Client: A helix on my target, a bacterial antibiotic biosynthesis monooxygenase, presents a phenylalanine that several side chains of my minibinder lean against.

The target sequence is MLLEYIRYKISRENATLFVDAYALAAKELDKSEHCLGYDLSQCSEDPESFILRIQWDSLDGHINGFRKSAGFGPFFAAIKPYFNNIQEMQHYEATKVLSKNEQ

The starting binder is QKVESEEEINAFLYELFDAAVSAVLAIRKNGKVSIKELVEKAVDELIKKGFSKKLIEEGAKFLREVLEEAKAAQQ

Predicted starting complex, target first:
Amino acid sequence: MLLEYIRYKISRENATLFVDAYALAAKELDKSEHCLGYDLSQCSEDPESFILRIQWDSLDGHINGFRKSAGFGPFFAAIKPYFNNIQEMQHYEATKVLSKNEQ
Amino acid sequence: QKVESEEEINAFLYELFDAAVSAVLAIRKNGKVSIKELVEKAVDELIKKGFSKKLIEEGAKFLREVLEEAKAAQQ
């Protein structure tokens, strides 16, 4: 399992538009059989900081399953206006330390 | 004679997205990096991968716009 983290810096006046844009982009993640889940969270200590977390079944499922799929274009288009707000993008291999929150 | 296929467009967007993120983060780490050099390197790699001239031109425009904004934010 691969975890993708993308951190954004979004001004307060744009926060609602940003969250709405990601809700729209997430429709494409919902269609992907390789996406195991996602969440977009706002930092309490710094409300302009947002972190997107996406769980992929594997690096191959991310690269060859989603990013090369028909769903990536619409996903990219939805977040394109916020591309220059990206502060970090990192990929993490899941360890055994993981919650079992099924259902 | 063939228009860009859905597969070709998606592969292009994958490469463009990855190149753009890497370039934006490079400017944030070192504001002295040349936007022109970053765009030229990314375009050269896209050309080597065989994407259409039209896709590459659109991608180059996107890269310049994003990188100019990223550099302006370095103030």

Consultant: That is target F83, part of a hydrophobic patch with F72, F76 and M89, flanked by polar R67 and N84. Your first and third helices cover it. All structures and binding effects here are computed and untested by experiment.

Client: Would you keep the binder's Y14S mutant or drop it?

Consultant: Keep it; predicted binding improves greatly. In helix 1, tyrosine rests against target I63, R67 and K68, whereas serine hydrogen-bonds to R67. Binder N10 also gains a bond to the target's K68 backbone, so the smaller residue may let the helix sit closer. This becomes the parent sequence.

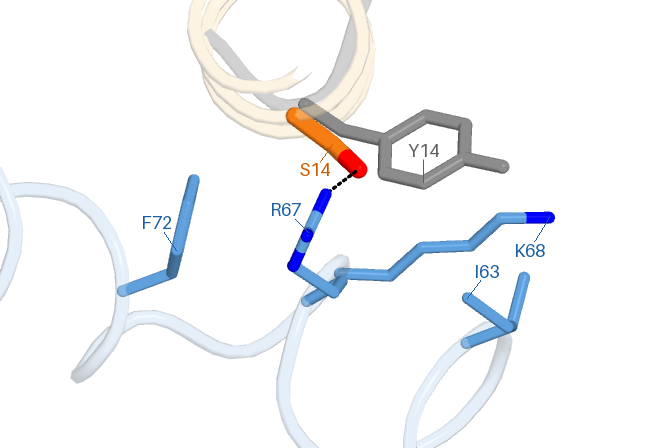
Y14S beside target I63, R67, K68 and F72, with the old side chain gray, the new one orange and the target blue. Throughout, dashed lines are the polar contacts of just the one model drawn; the text counts only contacts that most of the models share.

Client: So if I introduce L16Y, D18S and E69R, does binding go down?

Consultant: Yes, it is predicted to drop sharply. In the parent, L16 touches target F76, D18 forms a salt bridge with R67, and E69 meets N84. Serine cannot supply that charge, but the mutant has no reliable modeled placement, leaving the cause open.

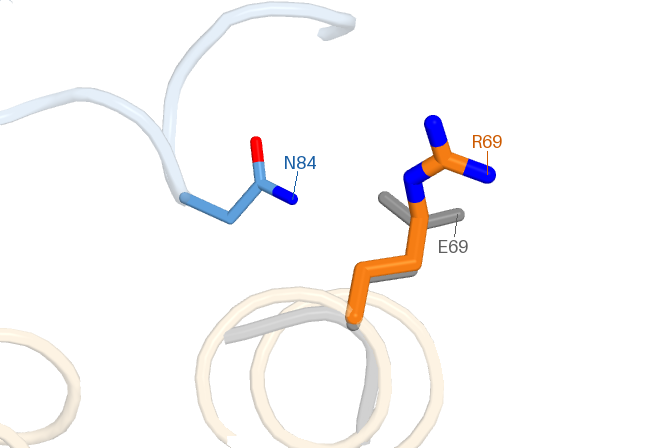
E69R near target N84, with the mutant superimposed on the parent's pose.

Client: Say what L13M does to the interaction with the target.

Consultant: It loosens the predicted interaction. Both side chains lie against target F72 and F76, so the contacts don't explain it. Perhaps flexible methionine pays more to settle there. Leucine stays.

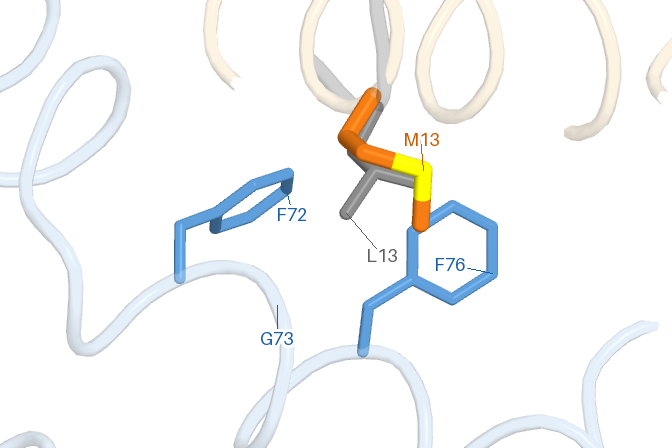
L13M beside target F72, G73 and F76.

Client: If we introduce R28L, V66L and A70R, should we expect the binder to improve?

Consultant: Yes, improvement is expected. L28 gives up arginine's bonds to the target backbone at N84 and I86 but still touches Q87. In helix 3, L66 extends valine's F83 contact to N84 and bonds to it through the backbone, while R70 adds a bond to N84's backbone. Individual credit is unclear, and all three join the parent sequence.

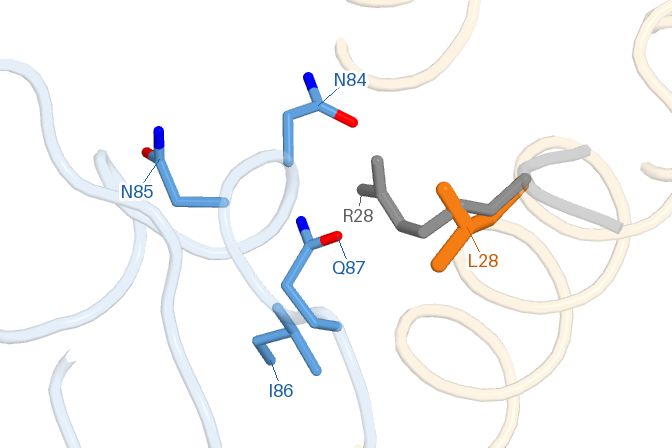
R28L beside target N84, N85, I86 and Q87.

Client: Does the A73M mutant hold on to the target more tightly?

Consultant: Seemingly yes, in the model. Alanine makes no lasting contact, while methionine reaches target N84, probably extending the covered surface along helix 3. It carries forward.

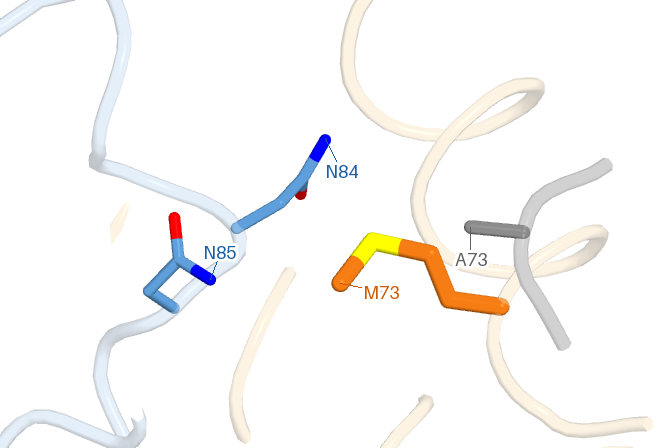
A73M near target N84 and N85.

Client: Would you keep or drop A20S with V21I?

Consultant: Keep the pair as the new parent sequence; predicted binding improves. Position 20 still touches target F83, and position 21 still meets F83, I86 and M89. Binder F62 trades K80 for F83. Isoleucine's extra carbon may fill the hydrophobic patch better, though neither substitution is isolated.

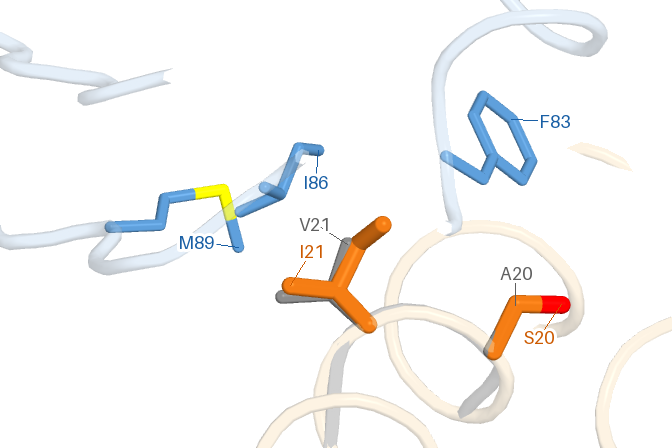
A20S and V21I beside target F83, I86 and M89.

Client: If I then introduce S20N, does binding go down?

Consultant: Yes, the predicted drop is large. Asparagine still touches target F83, but binder I21 loses that ring, F17 loses M89 and L25 loses I86. A spot that accommodates alanine or serine may be too tight for an amide.

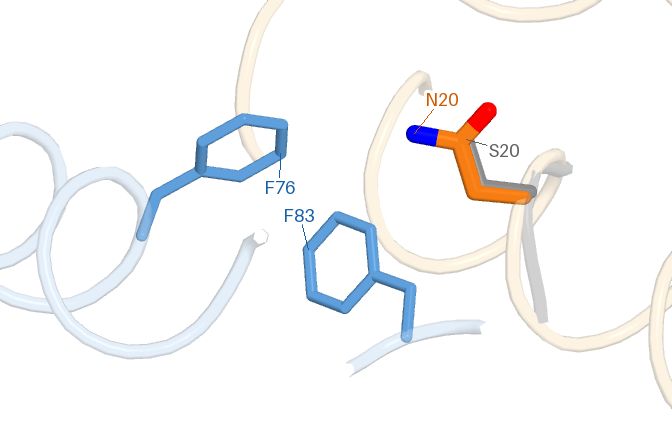
S20N beside target F76 and F83.

Client: Say what S14M and F62Y together do to the interaction.

Consultant: They loosen it considerably in the prediction. Methionine touches target R67, K68 and F72 but forfeits serine's hydrogen bonds. In helix 3, residue 62 leaves F76 and F83 for K80, perhaps because its new hydroxyl suits polar surroundings. Either change could be responsible.

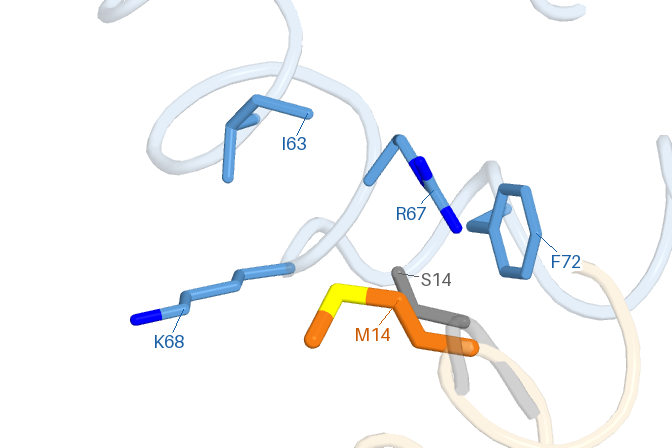
S14M among target I63, R67, K68 and F72.

Client: With F17Y, should we expect improvement?

Consultant: No, expect no meaningful change. Either ring nestles among target R67, F72, F76, I79, F83 and M89. The hydroxyl seems tolerated without adding anything, so the parent sequence retains phenylalanine.

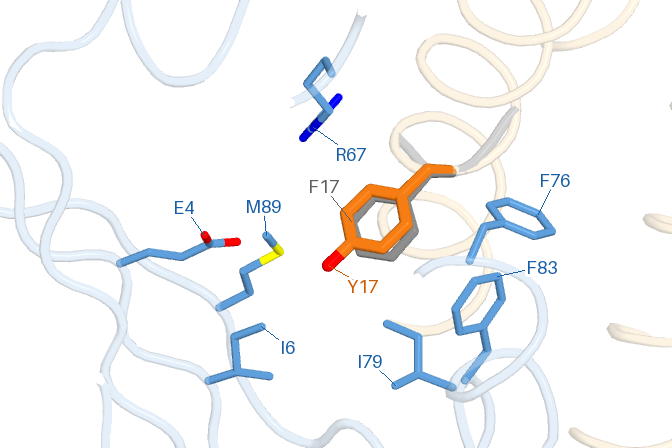
F17Y among target R67, F76, I79, F83 and M89.

Client: Does the mutant with I21R and L28A hold on more tightly?

Consultant: Seemingly not; its modeled grip loosens greatly. Arginine keeps target F83 and M89 but loses I86, and alanine falls short of Q87. Both a charge on the hydrophobic patch and the lost packing could contribute.

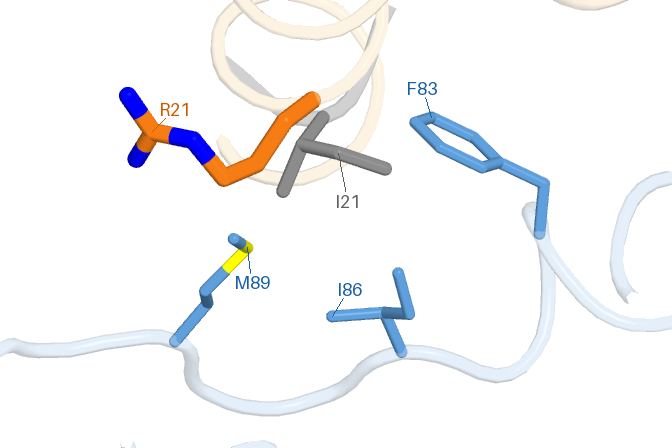
I21R beside target F83, I86 and M89.

Client: Would you keep R70I or drop it?

Consultant: Drop it; predicted binding suffers badly. Isoleucine still touches target N84 but cannot replace arginine's bond to its backbone. Binder E69 gains a bond to N84, yet helix 1 loses several contacts, suggesting that arginine steadies the wider interface.

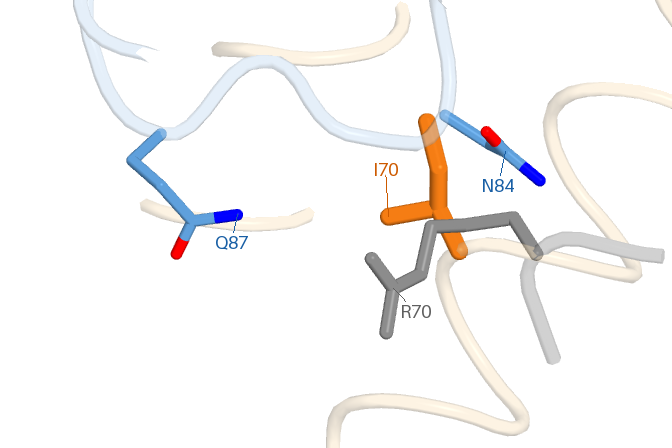
R70I near target N84 and Q87.

Client: So if I introduce L13K with F62Y, does binding go down?

Consultant: Yes, it drops in the prediction. Lysine keeps target F72 but loses leucine's contact with F76, and Y62 again exchanges F76 and F83 for K80. Both bring polarity to an aromatic surface, which may be the cost.

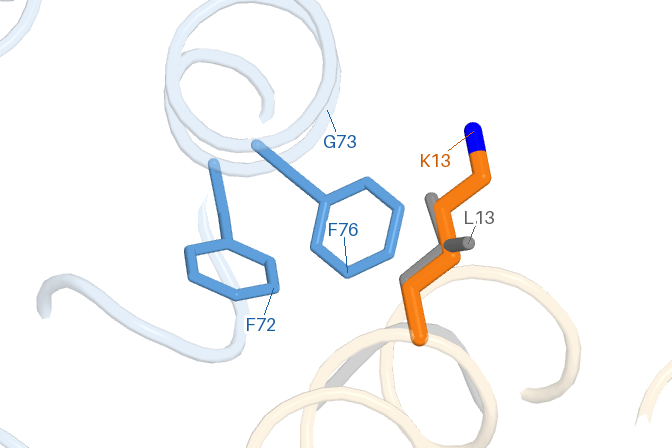
L13K beside target F72, G73 and F76.

Client: Say what N10L does to the interaction.

Consultant: It is predicted to loosen it severely. Asparagine, early in helix 1, bonds to the target backbone at K68 and S69, which leucine's side chain cannot do. The mutant finds no dependable pose, so the loss of an anchor is an inference.

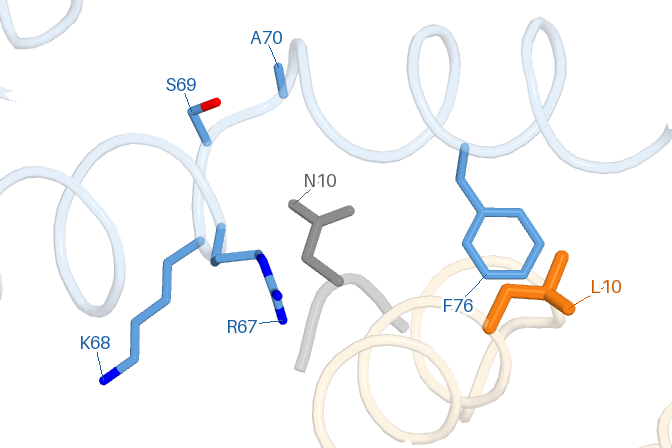
N10L near target R67, K68, S69 and A70, with the mutant superimposed on the parent's pose.

Client: If we introduce D18V, L66V and E69D, should the binder improve?

Consultant: No, expect a steep decline. V18 loses the salt bridge and only grazes target R67. V66 keeps the backbone bond to N84 but no longer packs against it or F83. Residue 69 hardly meets N84 either way, so I suspect the other two.

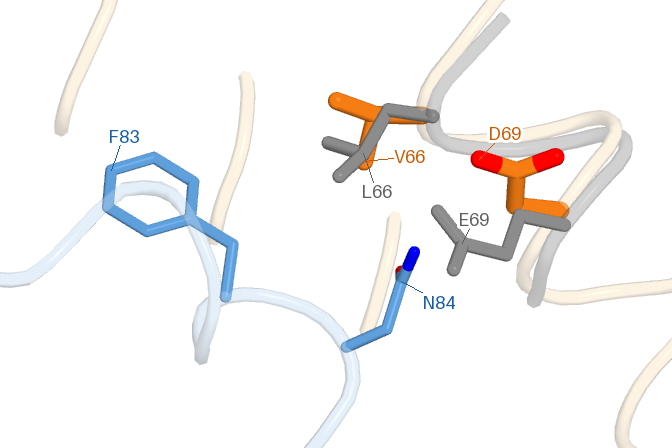
L66V and E69D near target F83 and N84.

Client: Does the mutant with D18W and M73Y hold on more tightly?

Consultant: Seemingly not; its computed grip is much looser. Tryptophan spreads over target R67, M89 and H91 but sacrifices the salt bridge, while tyrosine loses methionine's hold on N84. Binder F17 also slips off R67 and I79. The added bulk apparently fails to compensate.

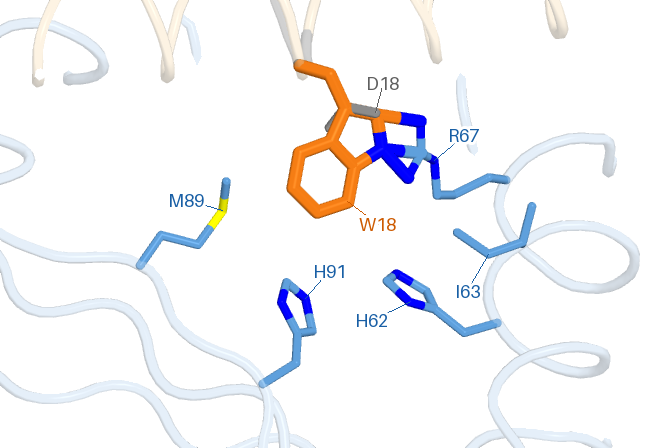
D18W beside target R67, M89 and H91.

Client: Would you keep or drop the combination of L16Y, L66I and E69D?

Consultant: Drop it; predicted binding suffers greatly. Y16 touches target F76 as leucine does, and residue 69 remains marginal. I66, like V66, keeps the backbone bond but loses packing against F83 and N84. Branching close to the backbone may fit poorly here, though the substitution is not isolated.

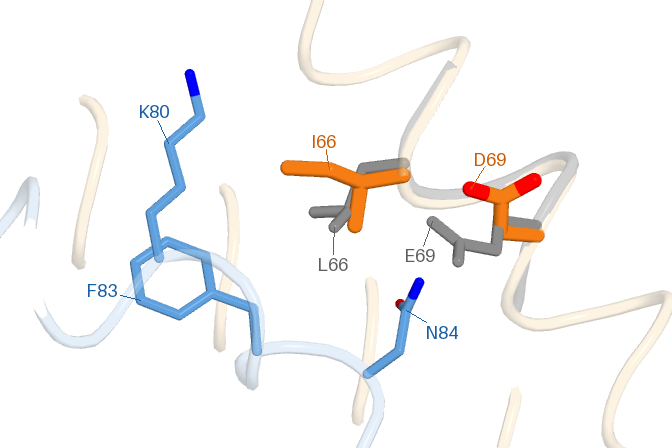
L66I and E69D near target K80, F83 and N84.

Client: Which design is best overall?

Consultant: The parent sequence carrying Y14S, A20S, V21I, R28L, V66L, A70R and A73M, with a confidently modeled interface and far better predicted binding than the start.

Its sequence is QKVESEEEINAFLSELFDASISAVLAILKNGKVSIKELVEKAVDELIKKGFSKKLIEEGAKFLRELLEERKAMQQ

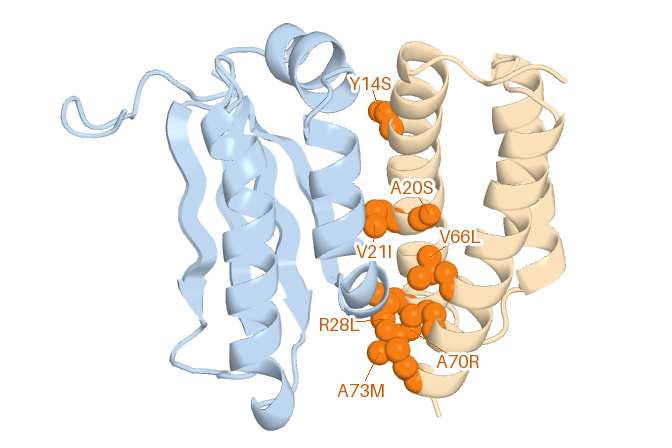
The final complex, with the target pale blue, the binder pale orange and side chains that differ from the start as orange spheres.

Client: What does this target want from a binder?

Consultant: The predictions favor a hydrophobic center held between polar anchors. Binder L13, L16, an aromatic ring at 17, I21, F62 and L66 cover the target's patch around F72, F76, F83 and M89, with a small residue at 20. On one side, binder N10 bonds to the target backbone, while small, polar S14 and acidic D18 engage R67. On the other, R70 bonds to the backbone of target N84, and M73 packs against that residue.

They disfavor methionine at 13, an amide at 20, tyrosine at 14, and hydrophobic replacements for N10 or R70. Judging only from combined substitutions, also avoid charges at 13 or 21, tyrosine at 62, valine or isoleucine at 66, and losing the acid at 18.